Interviewer: The target is the ubiquitin Mut7-C domain-containing protein from Desulfosarcina ovata.

Target sequence: MKIRVRLYGTLGNDIPDHDRRTGKRVALPDGSKVSDLIAHLSIPPGKIGIITVDGNLAKAFDTLFEGNYVCMYHPIAGG

Starting antibody: VH: EVQLVESGGVLVKPGGSLKLSCAASGFNLDNYFISWVRQTPEKRLEWVATIVVGVDWIYYTDDVKGRFTVSRDNARNNLFLQMSHLRSEDTGIYYCSRIDLDFRTAFWGRGTTLTVSS VL: DIQMTQSPTSLSVSVGETVTITCRISENDYSDVAWYQQKEGKSPQLLVYAVDELADGVPSRFSGSGSGTQYSLKINSLQSEDFGNYYCQHLEELPWTFGGGTKVEIK

Here is the predicted structure of the unmutated complex.
Amino acid sequence: MKIRVRLYGTLGNDIPDHDRRTGKRVALPDGSKVSDLIAHLSIPPGKIGIITVDGNLAKAFDTLFEGNYVCMYHPIAGG
Amino acid sequence: EVQLVESGGVLVKPGGSLKLSCAASGFNLDNYFISWVRQTPEKRLEWVATIVVGVDWIYYTDDVKGRFTVSRDNARNNLFLQMSHLRSEDTGIYYCSRIDLDFRTAFWGRGTTLTVSS
Amino acid sequence: DIQMTQSPTSLSVSVGETVTITCRISENDYSDVAWYQQKEGKSPQLLVYAVDELADGVPSRFSGSGSGTQYSLKINSLQSEDFGNYYCQHLEELPWTFGGGTKVEIK
Repeated sequence: MKIRVRLYGTLGNDIPDHDRRTGKRVALPDGSKVSDLIAHLSIPPGKIGIITVDGNLAKAFDTLFEGNYVCMYHPIAGG
Repeated sequence: EVQLVESGGVLVKPGGSLKLSCAASGFNLDNYFISWVRQTPEKRLEWVATIVVGVDWIYYTDDVKGRFTVSRDNARNNLFLQMSHLRSEDTGIYYCSRIDLDFRTAFWGRGTTLTVSS
Repeated sequence: DIQMTQSPTSLSVSVGETVTITCRISENDYSDVAWYQQKEGKSPQLLVYAVDELADGVPSRFSGSGSGTQYSLKINSLQSEDFGNYYCQHLEELPWTFGGGTKVEIK
């Protein structure tokens, strides 16, 4: 399946082919979860605060589907 | 209908404390950025704090960190801004705003006026 | 923190003129900018999100543009209801700072 991911702030700085405006197209096996996307991107889980799928809050265990638009934001700063 | 109604703004002396309220209606708070933004007498807009209620994600600007706290009631339709150690620079109109998590829409309340003066 | 330098601070214009307001971001290559309108005695209202997308109900005489460190709001054929204050805001990372504002007033 194909999805689009948009990484906010510095999350996308080291991600190949991530564009701050259009994000990145990612191919994953059908049935993949948000956690599988994070692993595919090699982003340390501690660097991610909020995840949304098609404008709705999402959790790592949530299943992804063809055409989903996934956004990821930094955690609480200065923690 | 979506509404945000701020209240609680009054005159307070420097060093004082005050709690502002944001009453939300017509939507569930859980799936939005809810922000406190203030407008100074010079008409500058200053972002203060943002919460995502559904995941207890809260961020404060450095200027207010340690002095201001965002909280919610058990009904999940009211947000509060608890303020302490107030300064004259905190004077302004305080808005609560709702921004979609993909930033497509924004809804602002009418604001409540805080004056911090001797 | 990312700073927004908004210019001009004020404009004195007539109905029917075209207005351009600019914001410069202090850091390179930002793309998530919003524009707000605030009429006298009212709260801010979203005009543009994601640099160039009009919010629902916003007249097509408004348009946003920009890339990198420079972003603009354009008002074609300004109407009497368009006088007021305008603000840019960046949303790429926290803190979500605003530009200093532009007062658009009747000449």

Designer: All structures and binding outcomes here are computed predictions, not measurements.

Interviewer: Numbering sequentially along each chain, the first round is VH F33G, where the phenylalanine packs against target Y73. What happens?

Designer: It is predicted to impair binding severely, leaving no reliable pose. Glycine has no side chain, so it probably leaves a hollow beside Y73. We keep the starting design.

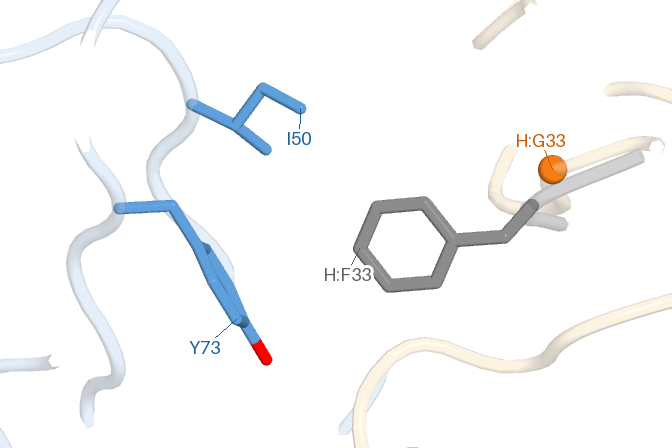
VH F33G is overlaid on the earlier pose near target I50 and Y73, with the old side chain gray, the new orange and the target blue. In every panel, a dashed line is a polar contact in that particular model; the text counts only contacts that most of the models share.

Interviewer: Next is VL D32P. The aspartate packs on target Y8 and hydrogen-bonds to it.

Designer: The modelled interface improves, making this the running best. Proline only grazes target R6 and Y8, but VL E27 gains a salt bridge to target R20, VL D29 packs on R20, and VH N31 packs on target N56. Proline may restrain its loop in a shape that suits R20.

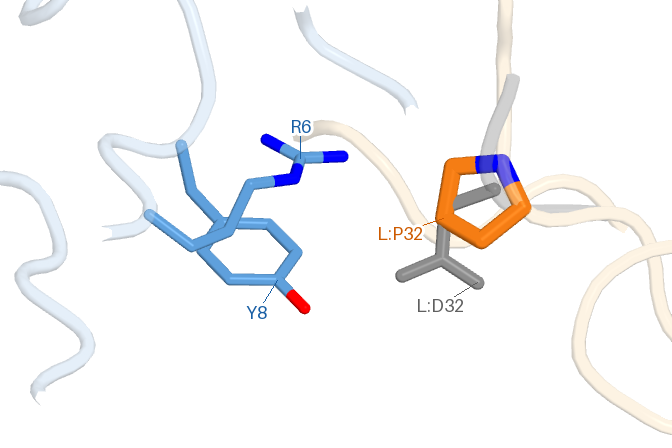
VL D32P is shown with target R6 and Y8.

Interviewer: What about VH V55E with VL E93N? The valine rests on target L57, and the glutamate brushes target G9 and T10.

Designer: The pair is far inferior by the score, with no dependable pose, and is dropped. A charge beside the greasy L57 could be costly, though either change may be responsible.

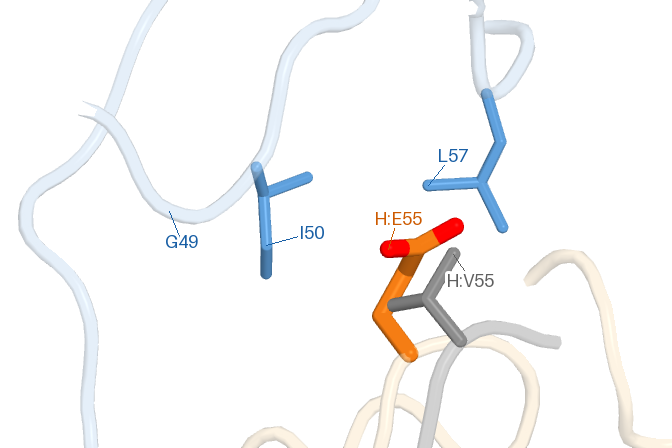
VH V55E is shown with target G49, I50 and L57.

Interviewer: Now VH V55T joins VH L101F. Both old residues pack on target L57, and the leucine also touches target T52 and bonds through its backbone to target Y73.

Designer: The modelled interaction is about as strong as before, so neither is adopted. Phenylalanine keeps the leucine's contacts, threonine hardly reaches L57, and VL E27 and D29 let go of target R20. The changes could be individually neutral or could offset each other.

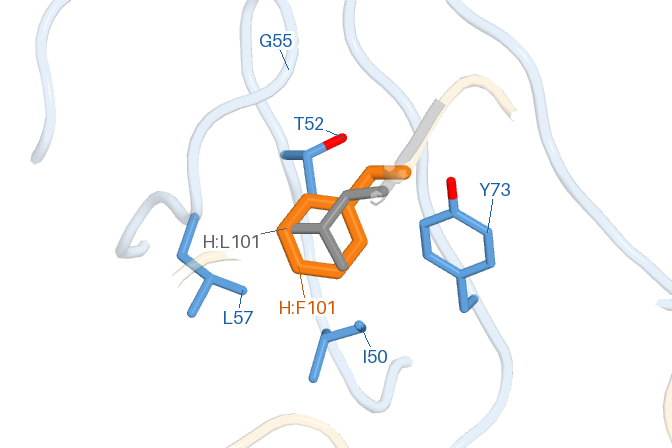
VH L101F is shown with target T52, L57 and Y73.

Interviewer: And VH W57F? The tryptophan lies against target I50 and P75 and hydrogen-bonds to the backbone of target H74.

Designer: Expected affinity stays level, and tryptophan remains. Phenylalanine preserves the packing but cannot make the hydrogen bond, and VH N31 stops packing on target N56. The ring's packing seems to matter more than its bond.

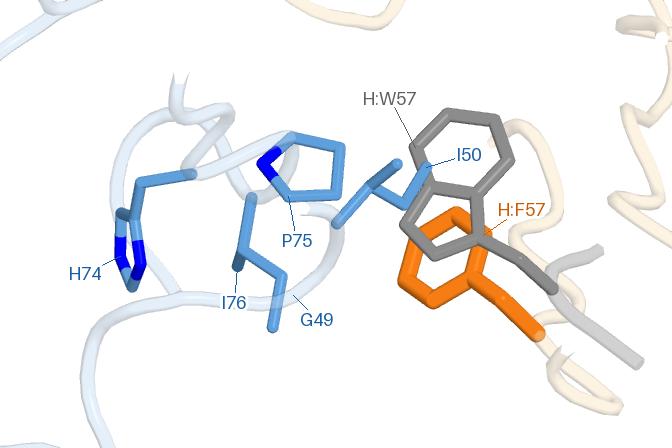
VH W57F is shown with target I50, H74 and P75.

Interviewer: VL A50V changes a residue with no consistent target contact. How does it fare?

Designer: The score hardly distinguishes it, so we keep alanine. Valine makes no lasting contact either, which likely explains the indifference, although VL E92 stops packing on target Y8.

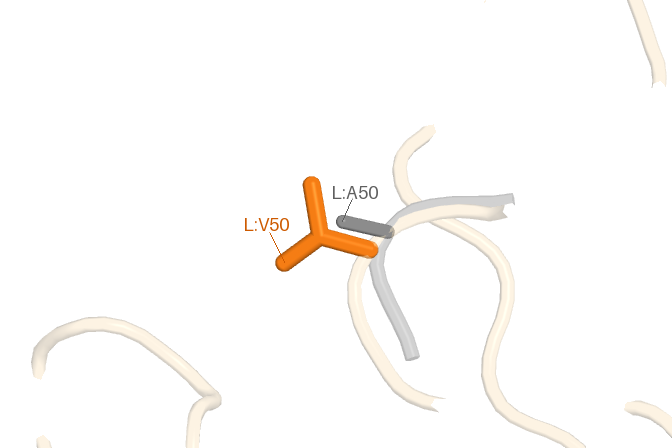
VL A50V is shown with no target residue near enough to draw.

Interviewer: Then comes VL L91N, at a leucine that just skims target Y8.

Designer: The modelled interface deteriorates sharply, and leucine stays. Asparagine has no stable target contact. VL E93 takes up a salt bridge to target R20 while VL E27 loses its own, and VH N31 loses contacts at target G55 and N56. Leucine may support the surrounding loops, since its own contact explains little.

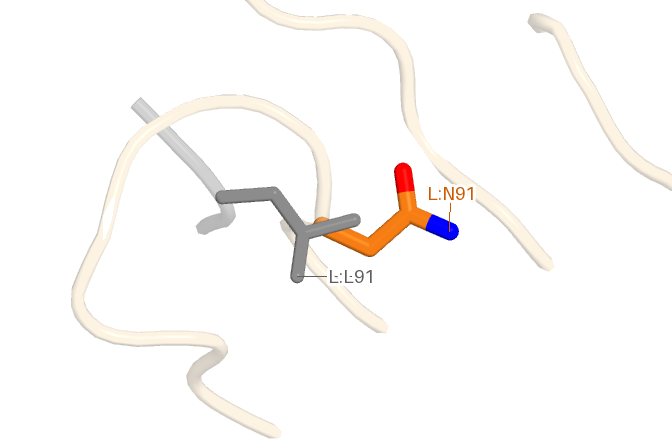
VL L91N is shown without any nearby target residue.

Interviewer: What of VH N31Y with VL E92Q? The asparagine hydrogen-bonds to target N56 and the backbone of G55 and L57. The glutamate forms salt bridges with target R6 and R20, bonds to the G9 backbone and packs on Y8.

Designer: Together they are expected to reduce affinity greatly. No trustworthy pose emerges, and both are discarded. Glutamine lacks the charge for the arginines and tyrosine may be too bulky for the asparagine's network, but I cannot separate the effects.

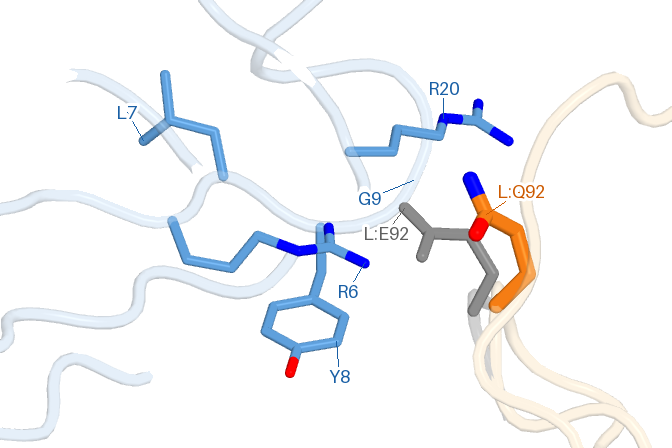
VL E92Q is overlaid on the earlier pose near target R6, G9 and R20.

Interviewer: In VL Y30W, the tyrosine packs on target R20 and R21, and its backbone bonds to R20.

Designer: Predicted binding is essentially unchanged, so tyrosine is retained. Tryptophan covers both arginines, while the backbone bond disappears, as does VL E92's packing on target Y8. Either flat ring can apparently lie along these side chains.

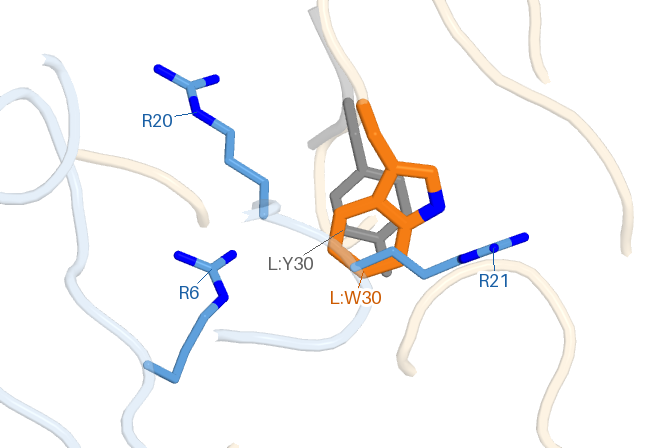
VL Y30W is shown with target R20 and R21.

Interviewer: How about VH W57K plus VL P32A? The tryptophan contacts target I50, H74 and P75, and the proline lightly touches target R6 and Y8.

Designer: The modelled interaction gets much weaker, with no credible pose, and we take neither. Lysine trades a broad ring for a flexible charge, and alanine relaxes the loop. Either could hurt.

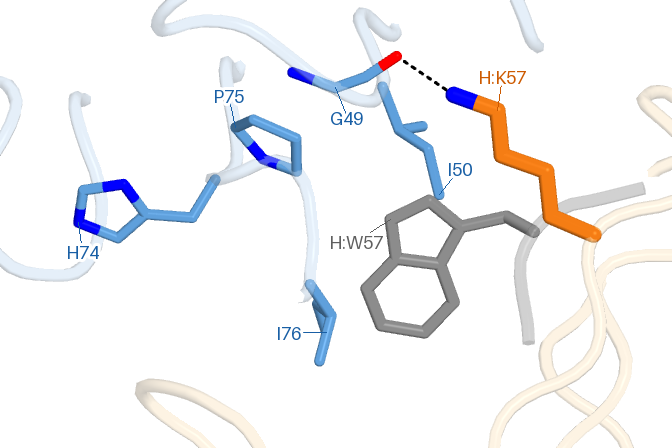
VH W57K is shown with target I50, H74 and P75.

Interviewer: Suppose that same proline, beside target R6 and Y8, changes alone, as VL P32Y.

Designer: That is predicted to impair binding badly, and the pose becomes uncertain. Tyrosine may crowd a spot where smaller aspartate and proline fit. Proline stays.

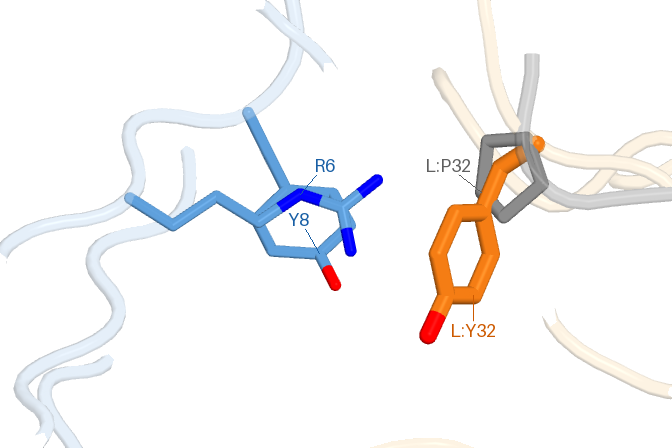
VL P32Y is shown with target R6 and Y8.

Interviewer: Next, VH F103Y comes with VL E92F. The phenylalanine packs on target Y8 and Y73, and the glutamate engages target R6, G9 and R20.

Designer: By the score this is far inferior, and it is set aside without a convincing pose. Losing the salt bridges is a plausible cause, though the added hydroxyl at VH 103 might also fit poorly.

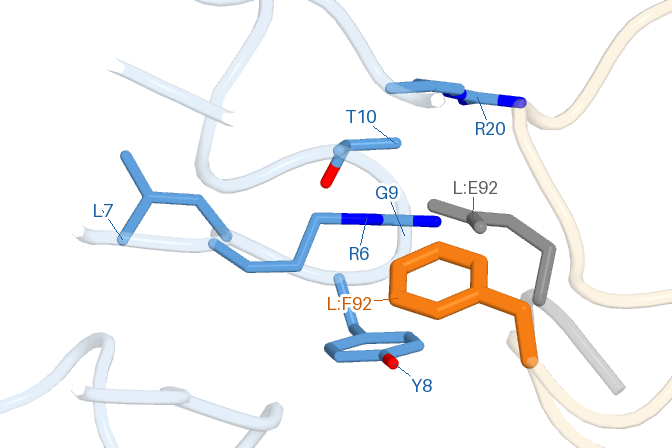
VL E92F is overlaid on the earlier pose near target R6, G9 and R20.

Interviewer: And VL E92Y by itself, replacing the glutamate that bridges target R6 and R20?

Designer: Expected affinity falls steeply, so glutamate remains. Tyrosine hydrogen-bonds to target R20 and the backbone of L7 and G9, and packs on Y8, G9 and R20. Yet the salt bridges vanish, including that of VL E27. This suggests neutral contacts cannot replace the negative charge, consistent with the glutamine and phenylalanine variants.

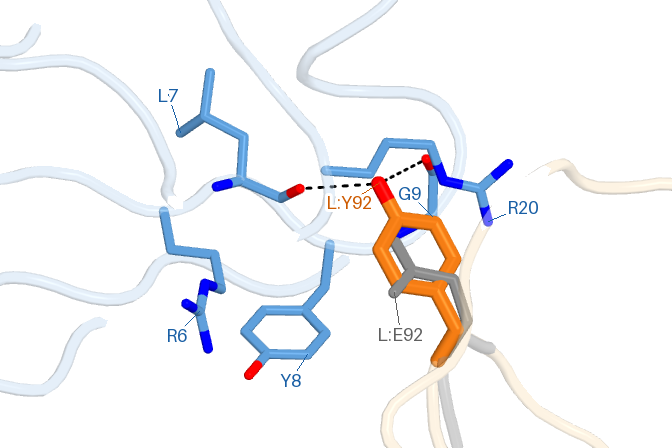
VL E92Y is shown with target R6, L7, G9 and R20.

Interviewer: VH G54D adds a side chain where glycine scarcely meets target L57. What follows?

Designer: The modelled interface is neither better nor worse, and we keep glycine. Aspartate packs on L57 while VH V55 stops doing so, perhaps an even exchange.

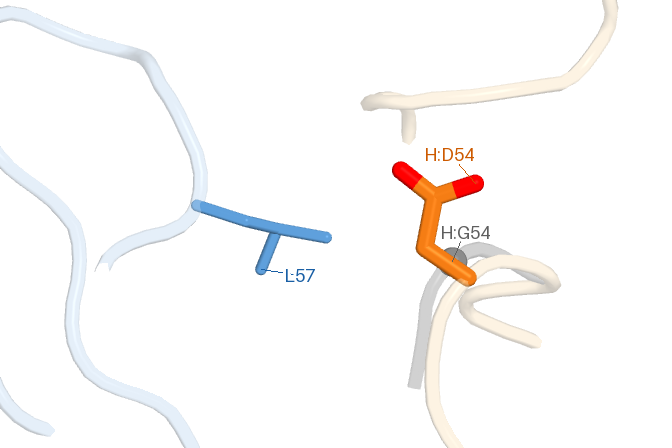
VH G54D is shown with target L57.

Interviewer: What does VH L101F do alone? The leucine packs on target T52 and L57, with a backbone bond to target Y73.

Designer: It is predicted to improve binding and becomes the running best. The contacts are the same, so they don't explain the gain, though the larger ring may fill the space better. The accompanying VH V55T may have masked this earlier.

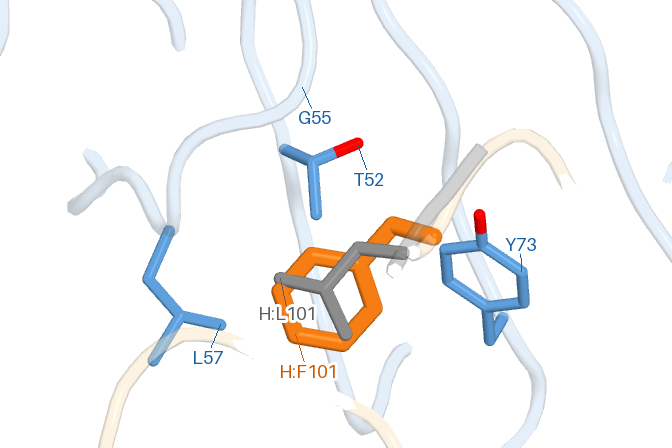
VH L101F is shown with target T52, L57 and Y73.

Interviewer: On that background, take VH V55T with VH D102Q. The valine packs on target L57, and the aspartate is in faint contact with target G55, Y69 and C71.

Designer: The modelled interaction gets stronger, and both enter the running best. Threonine holds on to L57 and glutamine packs on Y69, although VL E27 loses its salt bridge to target R20. A longer, neutral side chain may suit Y69. Threonine showed no benefit before, but glutamine is never tested alone, so the credit belongs to the pair.

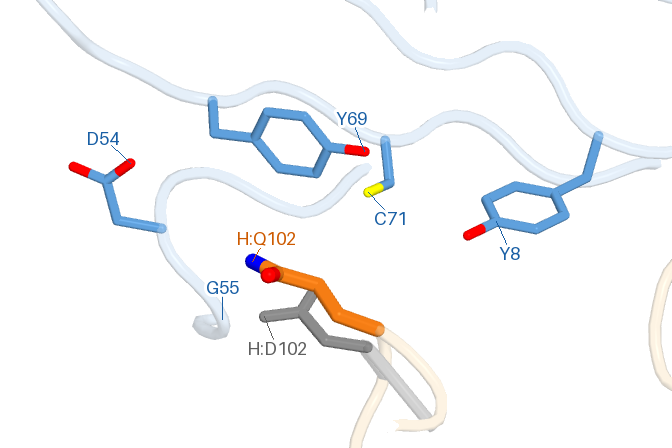
VH D102Q is shown with target G55, Y69 and C71.

Interviewer: Now VH W57F is paired with VH T105D. The tryptophan packs on target I50 and I76 and bonds to the H74 backbone, while the threonine has no regular target contact.

Designer: Expected affinity holds about steady, and neither is carried forward. Phenylalanine keeps only I50, and aspartate finds no steady partner. VH T55 and F101 gain packing on I50, and VH Y59 on target P75, but VH N31 loses its bonds to target N56 and L57. Gains and losses may cancel.

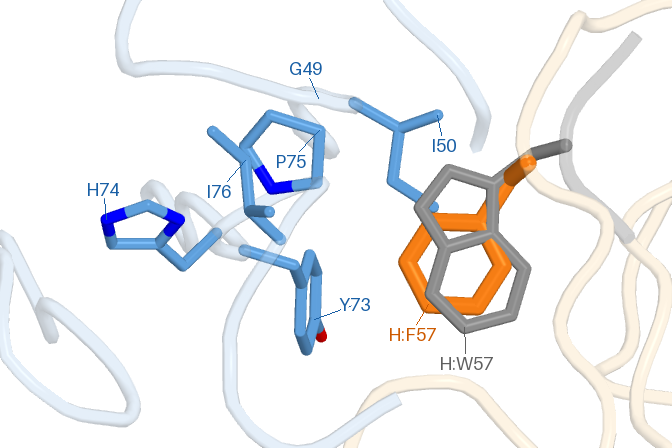
VH W57F is shown with target I50, H74 and I76.

Interviewer: Which design is best overall?

Designer: The one carrying VL D32P with VH V55T, L101F and D102Q. It is far superior to the start by the score, with a confidently predicted interface.

Final sequence: VH: EVQLVESGGVLVKPGGSLKLSCAASGFNLDNYFISWVRQTPEKRLEWVATIVVGTDWIYYTDDVKGRFTVSRDNARNNLFLQMSHLRSEDTGIYYCSRIDFQFRTAFWGRGTTLTVSS VL: DIQMTQSPTSLSVSVGETVTITCRISENDYSPVAWYQQKEGKSPQLLVYAVDELADGVPSRFSGSGSGTQYSLKINSLQSEDFGNYYCQHLEELPWTFGGGTKVEIK

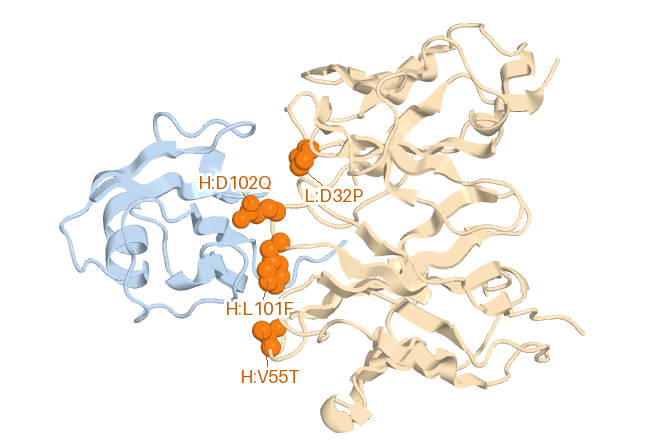
The final complex shows the target in pale blue, the binder in pale orange and the changed side chains as orange spheres.

Interviewer: So what does this target want from a binder?

Designer: The predictions favor aromatic packing across target I50, L57, Y73 and Y8. That means phenylalanine at VH 33 and 101 and a ring at VH 57, with VH F103, never changed alone, also in contact. VH N31 supplies hydrogen bonds around target N56, and VH T55 and Q102 work as a pair against L57 and Y69.

On the VL side, they favor glutamate at 92 for target R6 and R20, an aromatic at 30 along R20 and R21, proline at 32 and leucine at 91. They argue against stripping the ring from VH 33, neutralizing VL 92, or putting tyrosine at VL 32 or asparagine at VL 91. Charges at VH 55 and 57 also look risky, though that evidence comes only from paired changes.